# Designing a nanobody against an Acinetobacter DUF7674 protein

The target is a DUF7674 domain-containing protein from an unclassified Acinetobacter. Its site spans helices and loops, mixing aromatic and charged side chains.

Target sequence, possibly a single domain: MINQEIFFDKLFDLVPKLRLFYENEKMEWLPDNPPVTFLMSNLAREILKERFDIDIFSKLFIIIEDGVNSEKIGDAVATGFLESLYFNSNNLEKKMFLSLMGVNSKTYIISLCEFHGISL

Starting nanobody: QVQLQESGGGLVQAGGSLTLSCAVSGLTSSNAATGWFRQAPGKEREFVAAINWSDGSTYYTDSVKGRFTISRDNAKNTVFLQMNSLKPEDTAVYYCAASDFYFEEFVYRAGLYIYWGQGTQVTVSS

In silico complex, binder last:
Amino acid sequence: MINQEIFFDKLFDLVPKLRLFYENEKMEWLPDNPPVTFLMSNLAREILKERFDIDIFSKLFIIIEDGVNSEKIGDAVATGFLESLYFNSNNLEKKMFLSLMGVNSKTYIISLCEFHGISL
Amino acid sequence: QVQLQESGGGLVQAGGSLTLSCAVSGLTSSNAATGWFRQAPGKEREFVAAINWSDGSTYYTDSVKGRFTISRDNAKNTVFLQMNSLKPEDTAVYYCAASDFYFEEFVYRAGLYIYWGQGTQVTVSS
Repeated sequence: MINQEIFFDKLFDLVPKLRLFYENEKMEWLPDNPPVTFLMSNLAREILKERFDIDIFSKLFIIIEDGVNSEKIGDAVATGFLESLYFNSNNLEKKMFLSLMGVNSKTYIISLCEFHGISL
Repeated sequence: QVQLQESGGGLVQAGGSLTLSCAVSGLTSSNAATGWFRQAPGKEREFVAAINWSDGSTYYTDSVKGRFTISRDNAKNTVFLQMNSLKPEDTAVYYCAASDFYFEEFVYRAGLYIYWGQGTQVTVSS
């Protein structure tokens, strides 16, 4: 079962520049620790600032699906990372992301859209 | 796209009252927070007040307790800051800010808020 440390390690291996962003964010909050859901949301926003090819996003959504399925961090990945990535993306990106999502990631986004009355 | 638009700023005499409004659009989190920050010239931005969208809980910085009231109109997605007994020290640009996440212990931190309005000037004359 993937945990927080493994999730971030996989993420930073895929997109190395996020490691510096993550470490800077944690330093700015010292002596406190930022909530993990907040960190995940901000990391997703940083990804949207970059132009990655579909291969990178395909691998990203595998990491996201593993995270969503985790009993330990699934809520934080879904509500922080996945939501922020999807809803802050433009319409073309949304279509691509939906096609790349694993089953539980897609089910989560669809359910959330239904709850808020948002068309897919 | 979360968008925040402040209104209601202006010039007022000491002891007077003013109501600031913040129209919030695009915020989908049921656990969102909205707050007011202010910045006087040459000073850092400081926390004023915040409200939890979920349960209506409020938090105020000490210097405004008893004088300012934050509230929310759910029907219009509008957050208000009622400012009474205004002092010259309240003169500042007031910023509406929002977060997708309410965390009670961090609601005063500007870093929690990722959506910001353009600000509205409040000037309190003697």

All structures and outcomes here come from computation, not measurement. Numbering is sequential along each chain, with no antibody scheme. Each round makes replacements in the parent sequence, the best nanobody so far.

## Round 1

Q: What does Asp55→Gly + Leu112→Asn + Ile114→Thr do? In the CDR3 loop, Leu112 touches target Phe38 and Ile114 touches target Arg45; Asp55 in CDR2 has no steady partner.

A: Predicted binding is weaker, so the parent stays. The variant cannot be placed reliably, perhaps because polar side chains replace hydrophobic contacts.

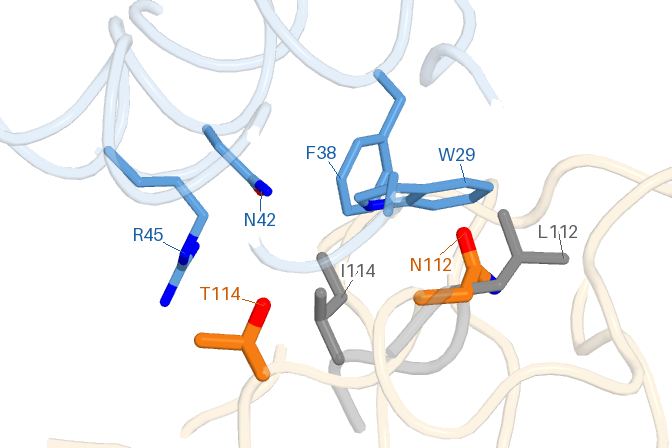
Ile114→Thr and Leu112→Asn near target Phe38 and Arg45, with old side chains gray, new ones orange and target residues blue. Only one of the repeated predictions is pictured each time, with dashes for its possible hydrogen bonds; some don't hold up in repeat predictions, and the text doesn't count them.

## Round 2

Q: How does Phe101→Thr + Phe103→Trp + Phe106→Trp fare? In CDR3, Phe101 rests against target Thr37, Phe38 and Ser41, Phe103 against target Pro35, and Phe106 against target Trp29, Asp32 and Pro35.

A: The predicted effect is negative, and the variant is dropped. No dependable arrangement emerges; threonine may be too small, or the tryptophans too bulky.

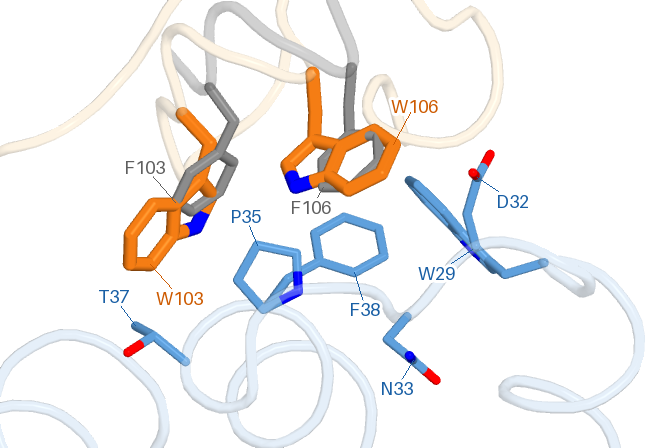
Phe106→Trp and Phe103→Trp near target Trp29, Asp32 and Pro35.

## Round 3

Q: What about Phe103→Tyr alone, at the ring touching target Pro35?

A: Predicted binding is stronger, and Tyr103 is kept. It still meets Pro35, so the contacts do not explain the gain. The added hydroxyl may suit a partly exposed position.

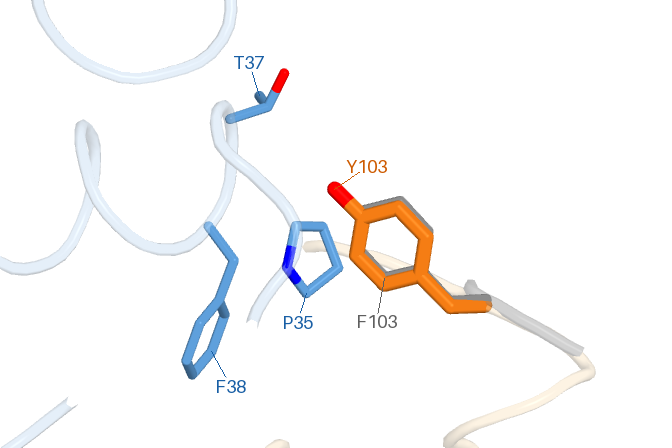
Phe103→Tyr near target Pro35, Thr37 and Phe38.

## Round 4

Q: Binder Phe101 meets target Thr37, Phe38 and Ser41, while binder Ile114 touches target Arg45 and Tyr115 hydrogen-bonds to it. What follows from Phe101→Leu + Ile114→Lys + Tyr115→Asn?

A: Predicted binding is much weaker, and the parent stands. The new contacts are uncertain. Losing aromatic surface could hurt, as could placing a positive lysine near Arg45.

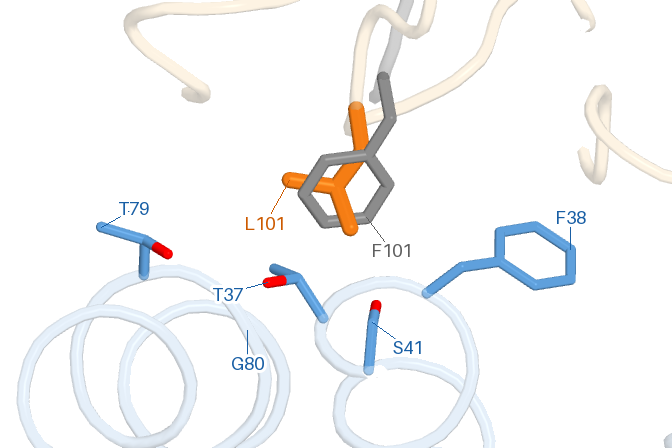
Phe101→Leu near target Thr37, Phe38 and Ser41.

## Round 5

Q: What does Phe106→Leu + Arg109→Met + Leu112→Ile do? Arg109 lies against target Trp29, hydrogen-bonds to its backbone and forms a salt bridge with target Asp32. Phe106 touches target Trp29, Asp32 and Pro35; Leu112 touches target Phe38.

A: A strongly negative predicted effect leaves the parent in place. No reliable complex is modelled. Methionine cannot reproduce arginine's polar bonds, a plausible but unisolated cause.

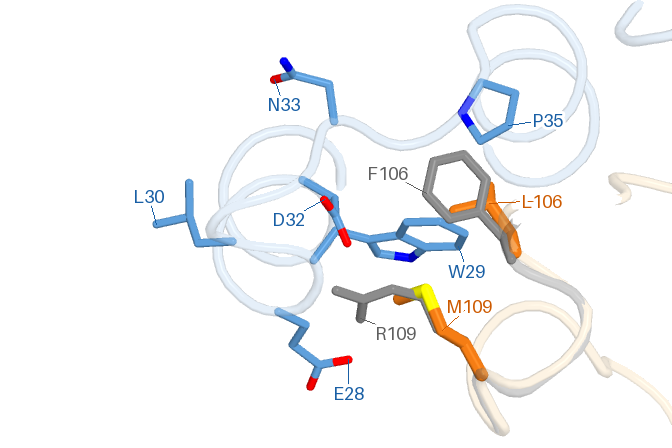
Arg109→Met and Phe106→Leu, overlaid on the parent's pose, near target Trp29 and Asp32.

## Round 6

Q: How does Leu27→Asn + Ser30→Arg + Ile114→Val fare? The first two sit in CDR1 without steady contacts; Ile114 touches target Arg45.

A: Predicted binding is stronger, and all three are carried forward. Asn27 hydrogen-bonds to the backbone of target Phe87. Arg30 lies against target Phe87 and Glu83, forming a salt bridge with the latter, and Val114 still meets Arg45. Recruiting CDR1 probably helps, though no replacement is tested alone.

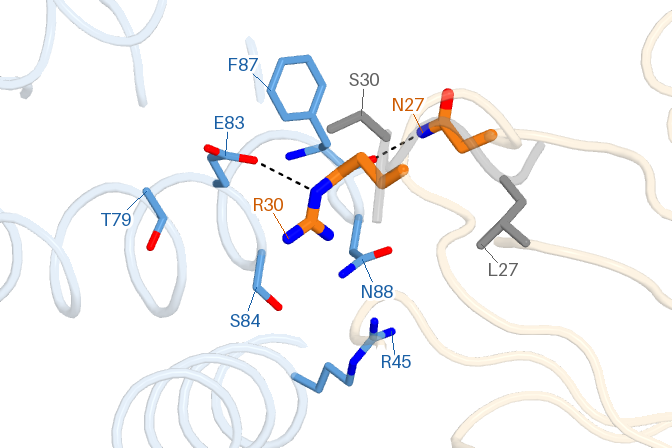
Ser30→Arg and Leu27→Asn near target Glu83 and Phe87, with the old binder overlaid on the new pose.

## Round 7

Q: What follows from Arg30→Leu + Arg109→Ile + Val114→Phe? Arg30 engages target Glu83 and Phe87, Arg109 engages target Trp29 and Asp32, and Val114 touches target Arg45.

A: The parent stays, as predicted binding is far weaker. The variant's placement is unresolved. Hydrophobic side chains cannot pair with the target's acids, which may account for the loss.

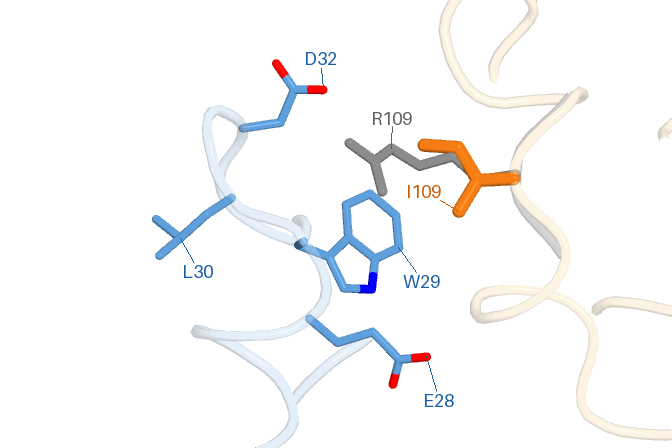
Arg109→Ile, overlaid on the parent's pose, near target Trp29 and Asp32.

## Round 8

Q: What does Arg30→Tyr + Phe101→Gln + Tyr103→Phe do? Arg30 meets target Glu83 and Phe87, Phe101 covers target Thr37, Phe38 and Ser41, and Tyr103 touches target Pro35.

A: The predicted effect is strongly negative, and nothing is kept. No trustworthy pose results. Besides the reversal of round 3, polar glutamine may substitute poorly for the ring at 101.

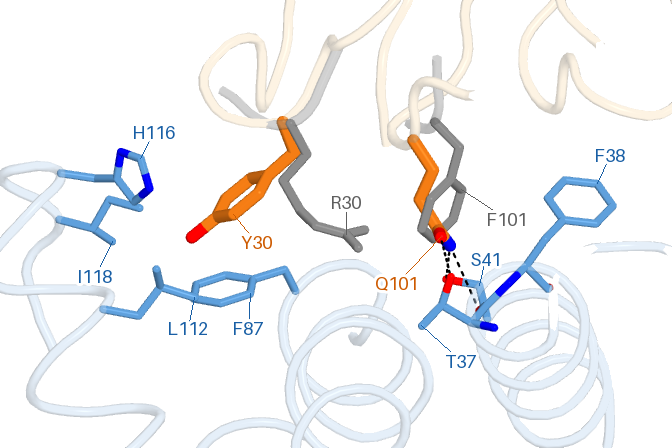
Arg30→Tyr and Phe101→Gln with target Thr37, Phe38, Ser41 and Phe87.

## Round 9

Q: How does Arg30→Gln + Phe101→Gly + Phe106→Val fare? Arg30 pairs with target Glu83, while the rings cover the target patches around Phe38 and Trp29, respectively.

A: Much weaker predicted binding keeps the parent in place. The contacts cannot be assigned, but removing both rings probably leaves gaps in the interface.

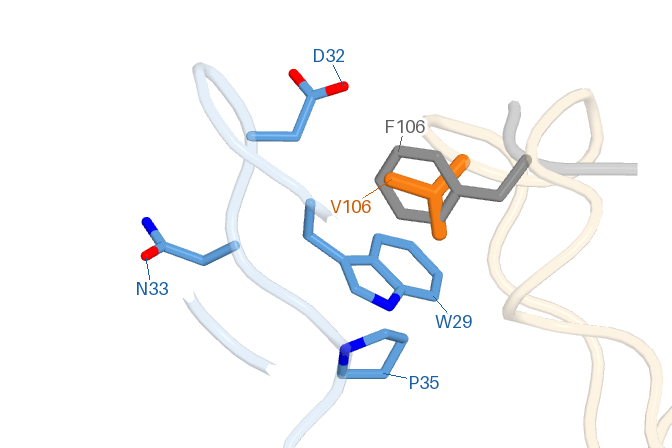
Phe106→Val near target Trp29, Asp32 and Pro35.

## Round 10

Q: What about Arg30→Ser + Ser57→Asp + Gly111→Arg? Arg30 engages target Glu83 and Phe87, Ser57 in CDR2 has no steady partner, and Gly111 only grazes target Trp29 and Phe38.

A: Predicted binding is about the same, so the parent remains. Ser30 and Asp57 make no lasting contact. Arg111 forms a salt bridge with target Glu25 and leans on target Glu28 and Trp29, while binder Arg109 gains a hydrogen bond to the Glu28 backbone. These gains may offset the loss at position 30.

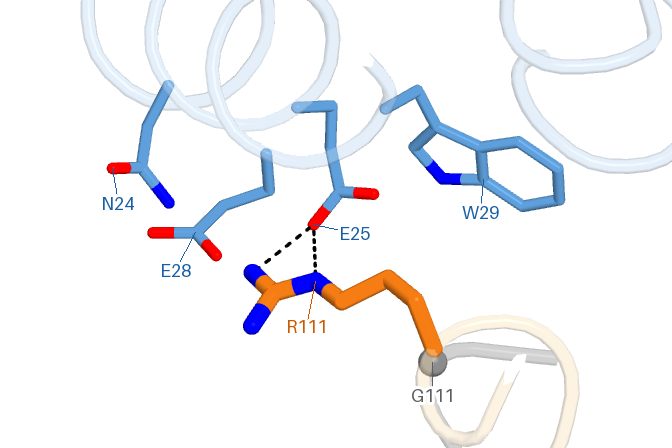
Gly111→Arg near target Glu25, Glu28 and Trp29.

## Round 11

Q: Binder Phe101 and Leu112 both touch target Phe38, and binder Phe106 touches target Trp29, Asp32 and Pro35. What does Phe101→Leu + Phe106→Leu + Leu112→Tyr do?

A: The predicted effect is strongly negative; the parent stays. The variant has no convincing placement. Leucine may lack the flat surface these patches favor, or Tyr112 may crowd Phe38.

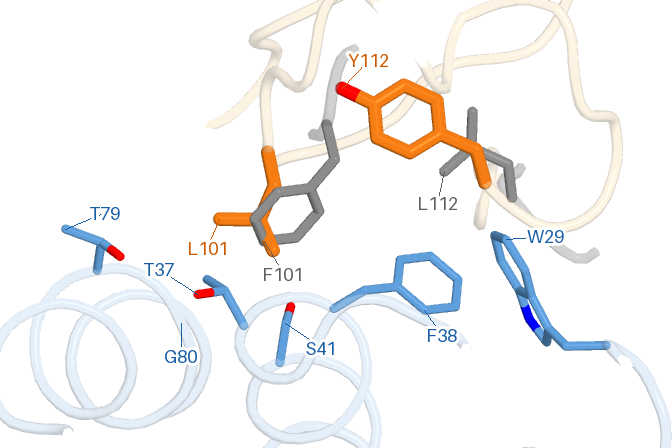
Phe101→Leu and Leu112→Tyr near target Trp29, Thr37 and Phe38.

## Round 12

Q: What follows from Gly111→Pro, where glycine just brushes target Trp29 and Phe38?

A: The predicted effect is positive, and Pro111 joins the parent sequence. It rests against target Glu28 and Trp29. Binder Arg109 gains hydrogen bonds to the backbones of target Glu28 and Leu30, and binder Leu112 reaches Trp29. A side chain here probably fills space and seats its neighbors better.

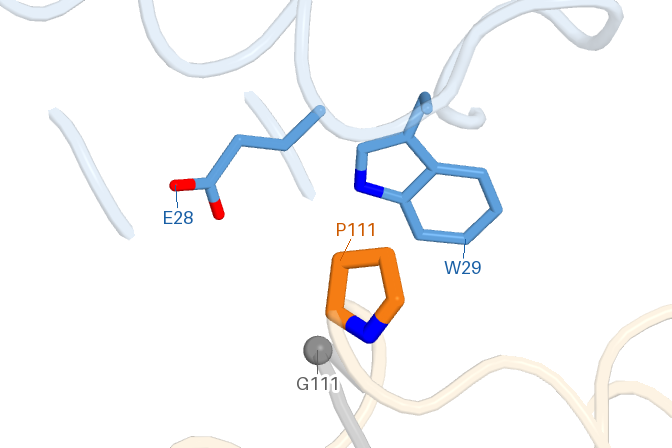
Gly111→Pro near target Glu28 and Trp29.

## Round 13

Q: How does Tyr102→Phe + Ala110→Arg + Tyr115→Asp fare? Of these CDR3 residues, only Tyr115 has a steady partner, touching and hydrogen-bonding to target Arg45.

A: Predicted binding is stronger, and all three are kept. Salt bridges link Arg110 to target Glu28 and Asp115 to Arg45, while Phe102 makes no steady contact. The backbone of binder Gln1 gains a hydrogen bond to target Asn88. Charge matching is the likely benefit, though individual contributions are unknown.

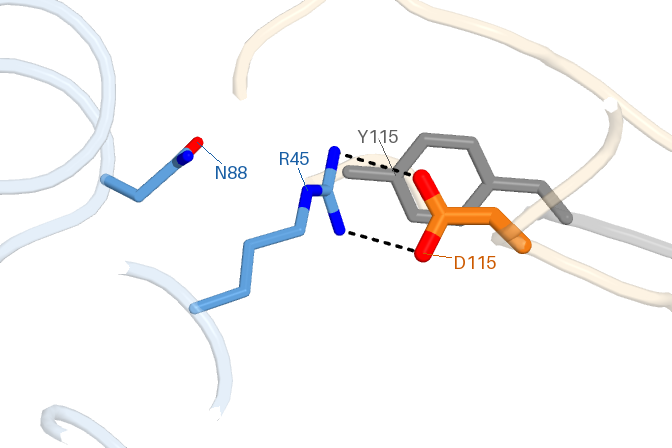
Tyr115→Asp near target Arg45 and Asn88.

## Round 14

Q: Binder Val114 now rests against target Phe38. What does Val114→Gly do?

A: Predicted binding is weaker, so valine stays. Glycine loses that contact, and the hydrogen bonds from binder Gln1 and Asn27 to target Asn88 and Phe87 disappear. Valine may help hold the whole nanobody in position.

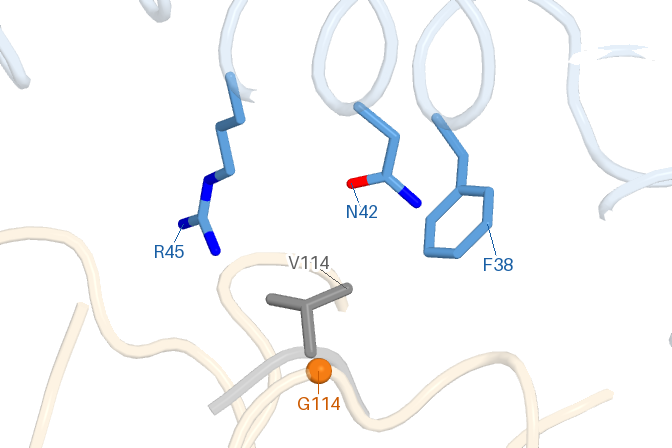
Val114→Gly near target Phe38, Asn42 and Arg45.

## Round 15

Q: What about Pro111→Val, where proline touches target Glu28 and Trp29?

A: The predicted effect is roughly neutral, and proline stays. Valine keeps the same partners, although binder Leu112 loses touch with Trp29. Filling this space seems to matter more than proline's rigidity.

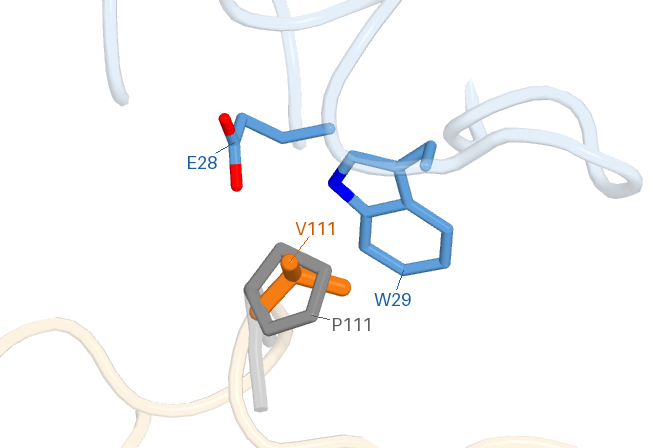
Pro111→Val near target Glu28 and Trp29.

## The best design

The round 13 design is the best overall, with far stronger predicted binding than the start. It carries Leu27→Asn + Ser30→Arg + Tyr102→Phe + Phe103→Tyr + Ala110→Arg + Gly111→Pro + Ile114→Val + Tyr115→Asp.

Final sequence: QVQLQESGGGLVQAGGSLTLSCAVSGNTSRNAATGWFRQAPGKEREFVAAINWSDGSTYYTDSVKGRFTISRDNAKNTVFLQMNSLKPEDTAVYYCAASDFFYEEFVYRRPLYVDWGQGTQVTVSS

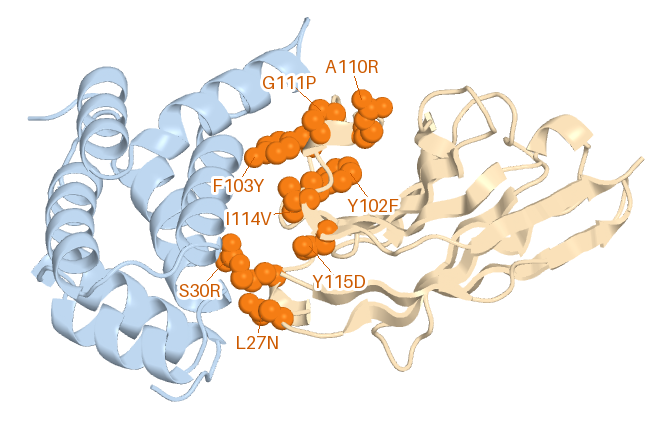
The final complex, with the target pale blue, the binder pale orange and side chains that differ from the start as orange spheres.

## What this target wants from a binder

The predictions favor an aromatic CDR3 core: Phe101 against target Thr37, Phe38 and Ser41, Tyr103 against target Pro35, and Phe106 against target Trp29, Asp32 and Pro35. Beside it, nonpolar side chains cover target Trp29 and Phe38: proline or valine at 111, leucine at 112 and valine at 114.

Around this core, they favor complementary charges. Binder Arg30, Arg109 and Arg110 pair with target Glu83, Asp32 and Glu28, respectively, and binder Asp100 and Asp115 with target Arg45. Binder Asn27 and Arg109 also hydrogen-bond to the target's backbone.

The predictions disfavor glycine at 111 or 114. They also argue against removing the rings at 101 and 106 or the charge at 109, although those changes appear only alongside other replacements.